# Tuning a minibinder against the flagellar chaperone FliS

The binder covers a mostly helical surface of FliS, a flagellar secretion chaperone from Bacillaceae. Several helices and a connecting loop form the site, mixing hydrophobic side chains with polar ones. The 74-residue minibinder meets them with its strands and its second helix.

Target sequence: MDFLTEEWIYQKNSQQLTALLYEGLMECLEEAIAAMKQKDHWKANKQLQKGNDILRRLGAGLRYDAGIIAHQLDALYNYMAERLIEANMKKDVTVAQEVLQLTTTIATAWNEALQNRALSAQASPKQKAAAYEQFITYGE

Starting binder: GLRATLYRDKNGVNNLKITDADGKPVLLLSYDPKTGEYRIRTAADLDDDDYDEDEDGEPMTQEEFLEQMAAAYA

This is the structural model for those sequences.
């Protein structure tokens, strides 16, 4: 699965990769939280370190020419990474749960953005600038 | 659920505000492009309201926020 997943993500675009990174972050945070509750120190360390690696990848993928949101996301990822380091050092489930909630919030917004673009992307390069689209007008 | 709103205040500081389903602020993330500094404020800080959000332009709609968010990874 590794080769197909990595090549497919790279070829599709960074937006689909971003969605997968958010899902991976949520999964590793959930596994880290469960491991901490079971006092599985080694697994919690591994999953929290994986979470920090995912946050670093999310930051590295930002396009700062997109506008001011890129700086805001970078700051949020740095904050989350610092909180995960604290959660790992103290084995603090509450701190990890706070990061999971922040991740879920952003991932939900991101999936809404992808869904909105997917409905528009049937009319792809031009349609991002135009307000016209078949499937999006179903509600408007 | 939580909602995210983006806006620029009177000092040119860019703000990302996260609110709960009742519209109460949960988190405010600020970026000052003049200094490159970031600031994170929690719900308690937002209740004190040391930030004036209505002095320089209007906040982005959630739709505009989602557009910029998608563009950040385009």
């Amino acid at each position: 699965m590794d080769f197909l997943t990595e090549e497919w993500i790279y070829q599709k675009n960074s937006q689909q990769l971003t969605a997968l990174l958010y899902e991976g972050l949520m999964e590793c945070l959930e596994e880290a939280i469960a491991a901490m509750k079971q006092k599985d120190h080694w697994k919690a360390n591994k999953q929290l370190q994986k979470g920090n690696d995912i946050l670093r990848r999310l930051g590295a993928g930002l396009r700062y020419d997109a506008g001011i949101i890129a700086h805001q996301l970078d700051a949020l990822y740095n904050y989350m990474a610092e909180r995960l380091i604290e959660a790992n050092m103290k084995k603090d489930v509450t701190v990890a749960q706070e990061v999971l909630q922040l991740t879920t919030t952003i991932a939900t917004a991101w999936n809404e953005a992808l869904q909105n673009r997917a409905l528009s992307a049937q009319a792809s390069p031009k349609q991002k600038a135009a307000a016209y689209e078949q499937f999006i007008t179903y509600g408007e | 659920g939580l909602r995210a709103t983006l806006y620029r205040d009177k000092n040119g500081v860019n703000n990302l505000k996260i609110t709960d389903a009742d519209g109460k602020p949960v988190l405010l993330l600020s970026y000052d492009p003049k200094t490159g500094e970031y600031r994170i404020r929690t719900a308690a800080d937002l209740d004190d309201d040391d930030y004036d959000e209505d002095e320089d332009g209007e906040p982005m709609t959630q739709e505009e926020f989602l557009e910029q968010m998608a563009a950040a990874y385009a």

All structures and binding effects described here come from computational prediction, not laboratory measurement. Every mutation is in the binder, and each variant is built on and compared with the reference, the best design so far.

## 1. L2→E

L2→E has no appreciable predicted effect on binding to FliS. In the binder's opening loop, leucine lies against target Q101 and T105. Glutamate gives up Q101 but hydrogen-bonds to T105, perhaps an even trade. The starting design remains the reference.

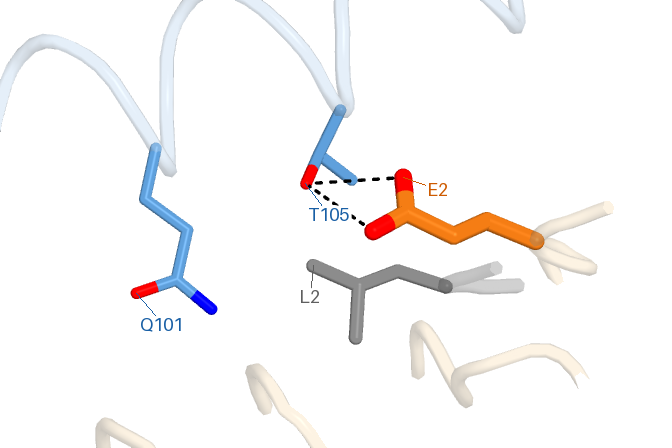
L2→E near target Q101 and T105, with the old side chain gray, the new one orange and target residues blue. These views use one predicted model apiece and draw its polar contacts as dashes; some don't hold up in repeat predictions, and the text doesn't count them.

## 2. L6→E/Y38→F

The modelled interface after L6→E/Y38→F is plausibly less stable. L6, on strand 1, contacts target I68, I69 and Q72, while Y38, on strand 4, touches target H71 and A75 and hydrogen-bonds to the H71 backbone. The variant cannot be placed reliably, but a charge beside the isoleucines may be costly. Both mutations are dropped.

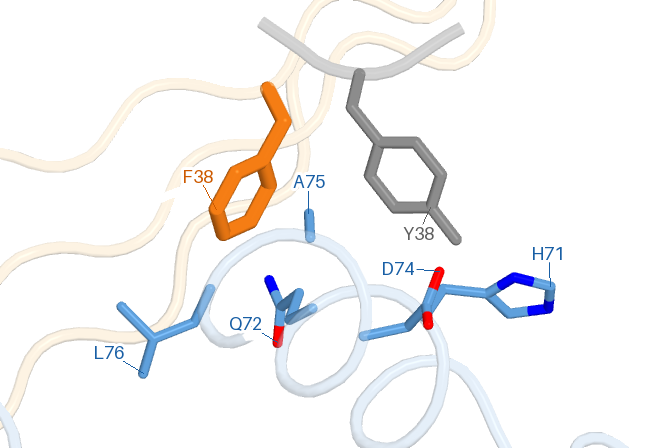
Y38→F beside target H71, Q72, D74, A75 and L76.

## 3. Y31→F

Following Y31→F, predicted binding is essentially unaltered. This strand 3 tyrosine rests on target H71 and hydrogen-bonds to it. Phenylalanine lacks the hydroxyl, so the bond may be dispensable, although the variant's pose is uncertain. The reference stands.

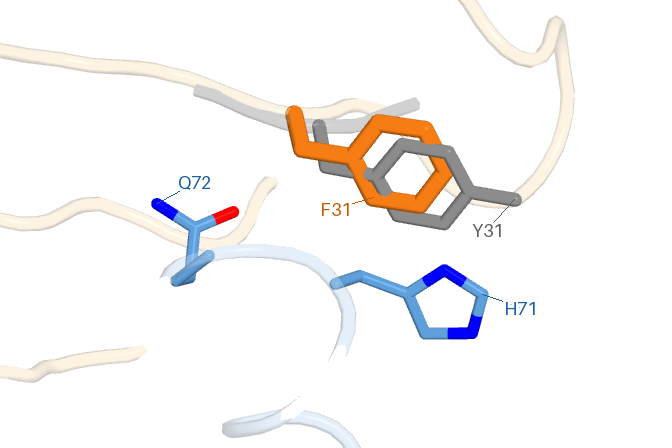
Y31→F beside target H71 and Q72.

## 4. N14→D/A72→L

The N14→D/A72→L variant is classed as neutral for predicted affinity. On strand 2, aspartate preserves the contact with target I68 and the backbone hydrogen bond to target Q72. In helix 2, leucine keeps the backbone bond to target R63 and adds target L62, I69 and A70, while binder Y38 loses its packing against H71. The added contacts bring no net gain, and neither mutation is kept.

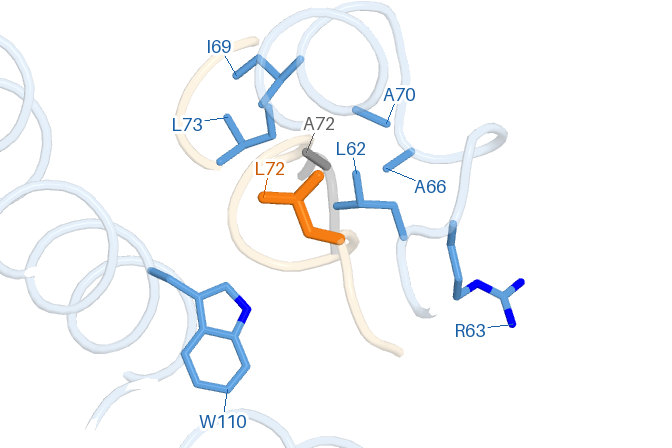
A72→L among target L62, R63, A66, I69, A70, L73 and W110.

## 5. F65→V/Y73→W

F65→V/Y73→W is expected to weaken binding. Both sites lie in helix 2, where F65 covers target I69 and A109. Y73 nestles among target T18, L58, G61, L62, Y77 and W110, hydrogen-bonding to Y77 and the L58 backbone. Shrinking one side chain or enlarging the other could spoil the fit, but no dependable pose shows which. The pair is discarded.

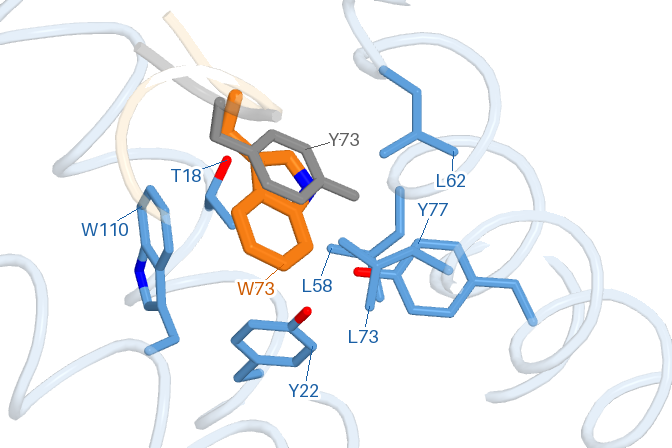
Y73→W among target T18, Y22, L58, L62, L73, Y77 and W110.

## 6. L6→F/I40→L

Predicted binding by the L6→F/I40→L variant resembles that of the reference. L6 faces target I68, I69 and Q72, and I40, on strand 4, meets target Y79. Both replacements stay hydrophobic, which may explain the tolerance, though their contacts are unresolved. The reference is unchanged.

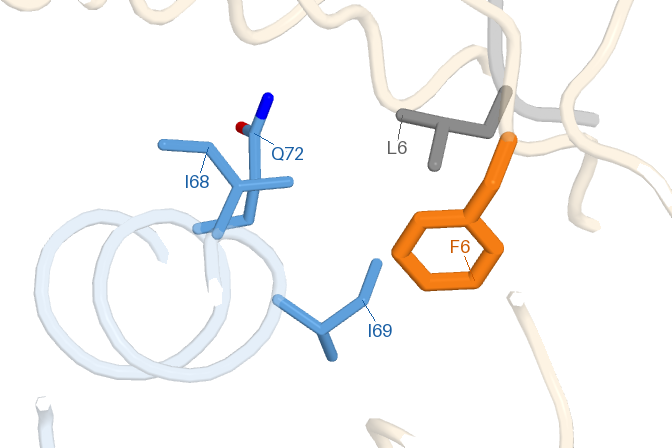
L6→F near target I68, I69 and Q72.

## 7. N14→Q/Y38→L

N14→Q/Y38→L is unfavorable for modelled binding. Glutamine lengthens the side chain beside target I68, and leucine removes the ring and hydroxyl that meet target H71. Without a trustworthy pose, the cause remains open. Neither mutation is retained.

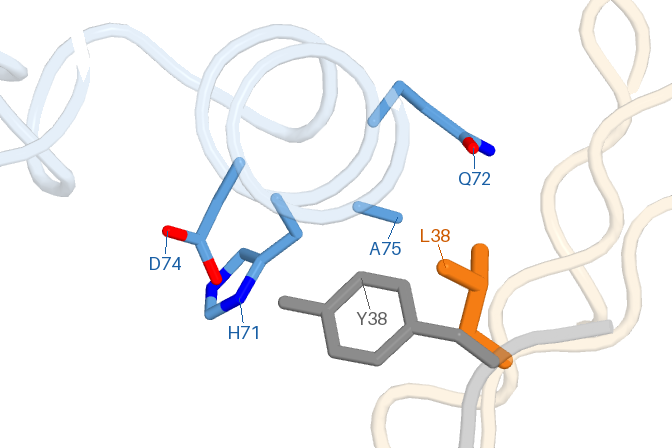
Y38→L near target H71, Q72, D74 and A75, with the variant laid onto the earlier design's pose.

## 8. L16→I/F65→N

After L16→I/F65→N, the interface is predicted to be less stable. L16, on strand 2, touches target Q72. The new contacts are uncertain, but asparagine seems a poor substitute for phenylalanine against hydrophobic target I69 and A109. Isoleucine may share the blame, and the reference stays.

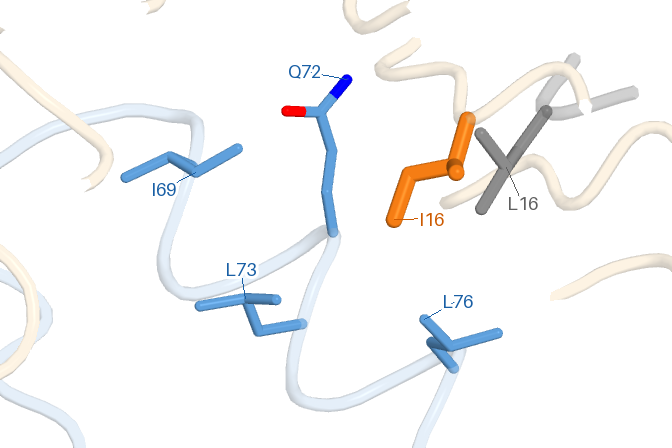
L16→I near target I69, Q72, L73 and L76.

## 9. N14→Y/M69→F

Following N14→Y/M69→F, computed binding is enhanced. Y14 repeats asparagine's contacts with target I68 and Q72. In helix 2, F69 retains methionine's contacts with target I106, A109 and W110 and also reaches target Y22, L73 and A113. The ring probably fills this hydrophobic pocket more fully, though neither mutation is tested alone. This variant becomes the reference.

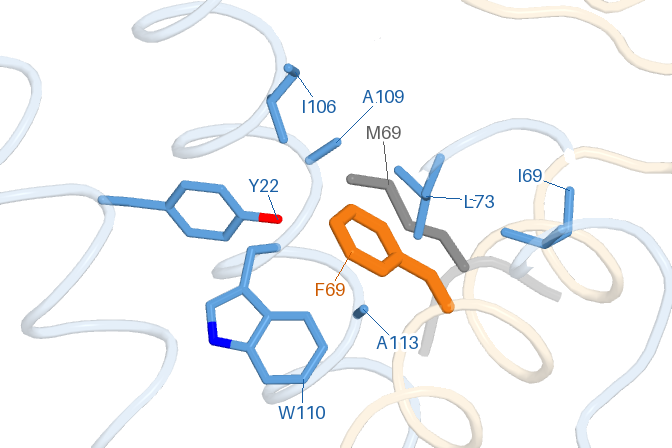
M69→F among target Y22, I69, L73, I106, A109, W110 and A113.

## 10. A4→M

A4→M is classed as strongly affinity-enhancing in the prediction. Alanine on strand 1 makes no consistent contact, whereas methionine reaches target I106. Binder L2, I18 and L29 also gain contacts with target Q101, L102 and A75, respectively. The long, flexible side chain plausibly fills a hydrophobic gap, outweighing losses that include binder A70's backbone bond to target Q15. M4 joins the reference.

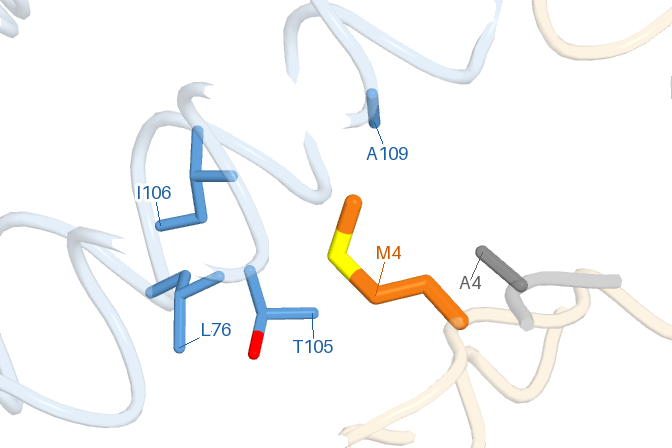
A4→M near target L76, T105, I106 and A109.

## 11. A70→V

A70→V is predicted to weaken binding sharply. In helix 2, valine adds target A113 to alanine's contact with target R117. However, binder E67 loses its salt bridge to R117, and binder A74 its backbone bond to target R63. Valine branches close to the backbone and suits helices poorly, so it may unsettle this end of the binder. Alanine stays in the reference.

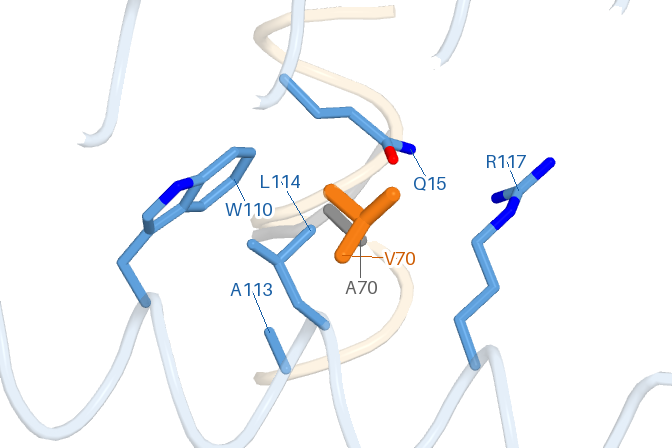
A70→V near target Q15, W110, A113, L114 and R117.

## 12. Y38→T/I40→L

Predicted binding by the Y38→T/I40→L variant surpasses that of the reference. Threonine only grazes target H71 and A75 and lacks tyrosine's hydrogen bond, while L40 keeps the contact with target Y79. Binder L2 and L27 gain target L102, and binder M4 gains target T105, as binder L6 loosens its hold. The sheet may be settling into a better position. Both mutations are carried forward.

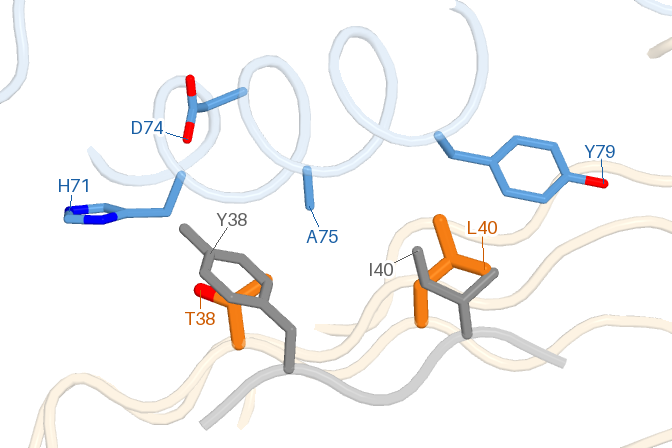
Y38→T/I40→L beside target H71, D74, A75 and Y79.

## 13. Y31→W/L66→V

Y31→W/L66→V has little effect on modelled binding. Tryptophan covers target I68, H71 and Q72 as tyrosine does, without the H71 hydrogen bond, again suggesting that this bond is optional. In helix 2, V66 keeps target A113 and exchanges E112 for N116. The reference holds.

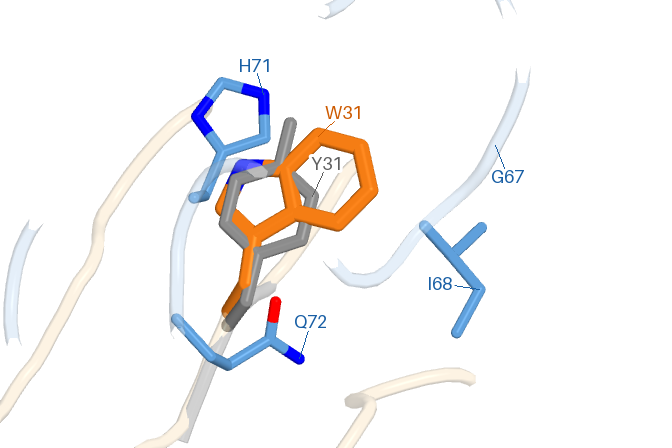
Y31→W beside target G67, I68, H71 and Q72.

## 14. L6→I/L16→I/I18→L/Y31→L

The computed interface after L6→I/L16→I/I18→L/Y31→L is much less stable. Position 6 remains marginal, I16 still touches target Q72, and L31 keeps tyrosine's packing partners without its hydrogen bond. On strand 2, I18 sits against target L76 and L102, but L18 merely brushes L102 and T105. Binder L2 also loses L102 and T105, and binder M4 loses target I106. Eroded hydrophobic packing is a likely cause, though no single mutation is isolated. All are dropped.

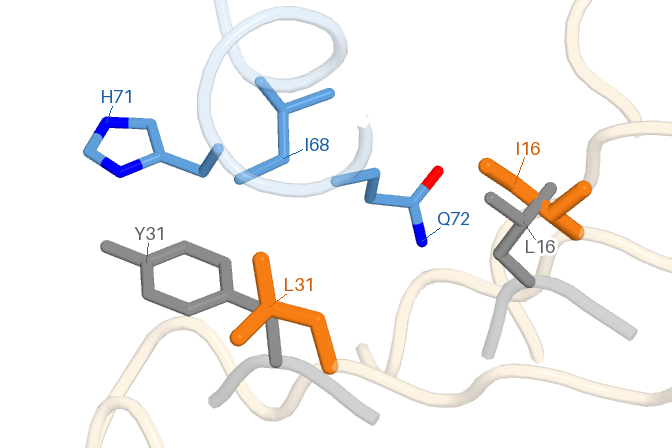
Y31→L and L16→I near target I68, H71 and Q72.

## 15. Q68→N/Y73→W

Following Q68→N/Y73→W, predicted binding is reduced. In helix 2, the shorter N68 still touches target I68 but loses the bond to its backbone and the contact with target I69. W73 keeps most of tyrosine's packing, yet its hydrogen bonds to target S14, L58 and Y77 are gone. Either set of lost bonds could matter. The reference is retained.

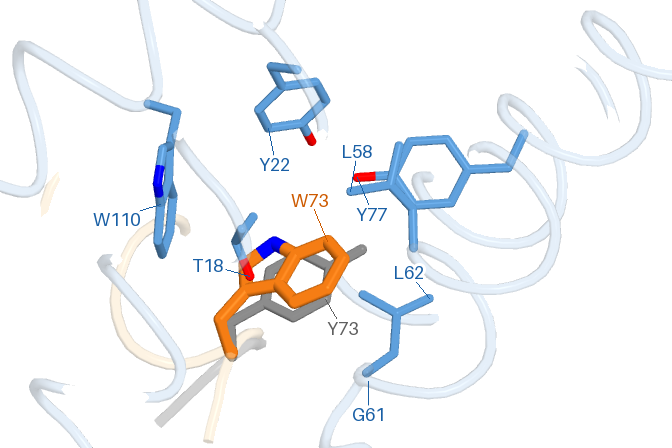
Y73→W among target T18, Y22, L58, G61, L62, Y77 and W110.

## 16. L29→I/M60→F/L66→E/A70→L

The L29→I/M60→F/L66→E/A70→L variant is classed as enhancing predicted affinity. On strand 3, I29 keeps target Q72 but releases A75 and L76. Loop position 60 has no lasting contact before or after. E66 hydrogen-bonds to target N116, although it sits near the like-charged target E112.

L70 extends from target R117 to W110, A113 and L114. Leucine suits a helix better than valine and reaches farther, so it may contribute, but the credit cannot be divided. All four mutations enter the reference.

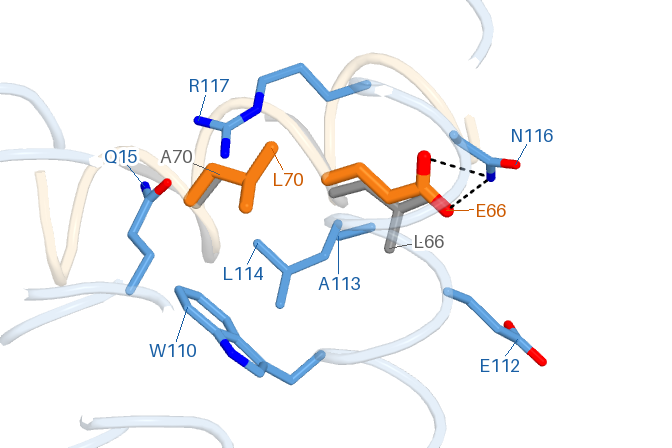
A70→L and L66→E near target Q15, W110, E112, A113, L114, N116 and R117.

## 17. F69→L/L70→F

F69→L/L70→F is expected to leave binding about as it is. L69 preserves the contacts with target L73, A109 and W110. F70 keeps target W110, L114 and R117 but loses A113 and the backbone bond to Q15. Both sites appear to accept either bulky hydrophobic residue. The reference does not change.

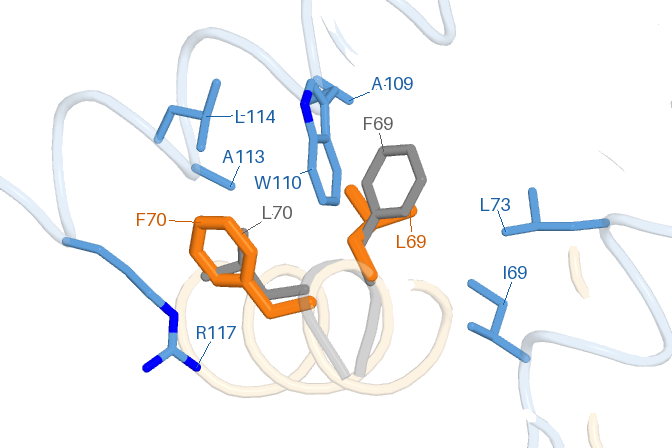
L70→F and F69→L among target I69, L73, A109, W110, A113, L114 and R117.

## What the predictions favor at this site

The best design overall is variant 16, with a confidently modelled interface and far better predicted binding than the start.

Final binder: GLRMTLYRDKNGVYNLKITDADGKPVLLISYDPKTGETRLRTAADLDDDDYDEDEDGEPFTQEEFEEQFLAAYA

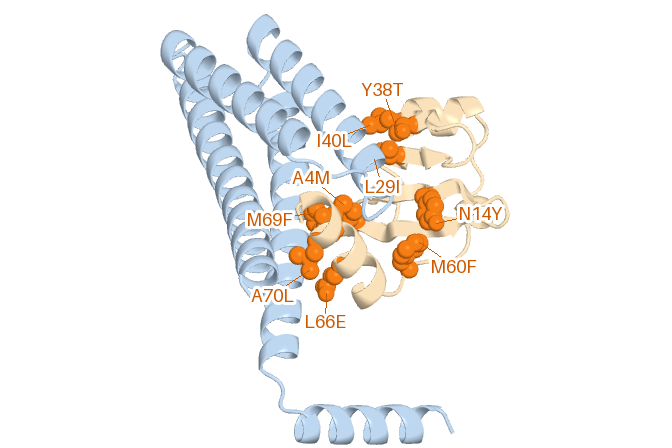
The final complex, with the target pale blue, the binder pale orange and side chains that differ from the start as orange spheres.

The predictions favor hydrophobic coverage from both sheet and helix. The clearest single gain comes from binder M4 reaching target I106, while binder L2, I18 and L27 gather around target L102, and binder L40 meets target Y79. On helix 2, they favor phenylalanine or leucine at binder positions 69 and 70, flanking target W110.

Binder Y73 supplies both packing and hydrogen bonds and is worth keeping, as are binder F65, Q68, I18 and L16, although each is only replaced alongside other mutations. Aromatic residues are tolerated at binder position 31, and hydrogen bonds to target H71 appear dispensable.

The predictions argue most directly against valine at binder position 70. More tentatively, they disfavor tryptophan at 73, small or polar residues at 65, and a charge at 6.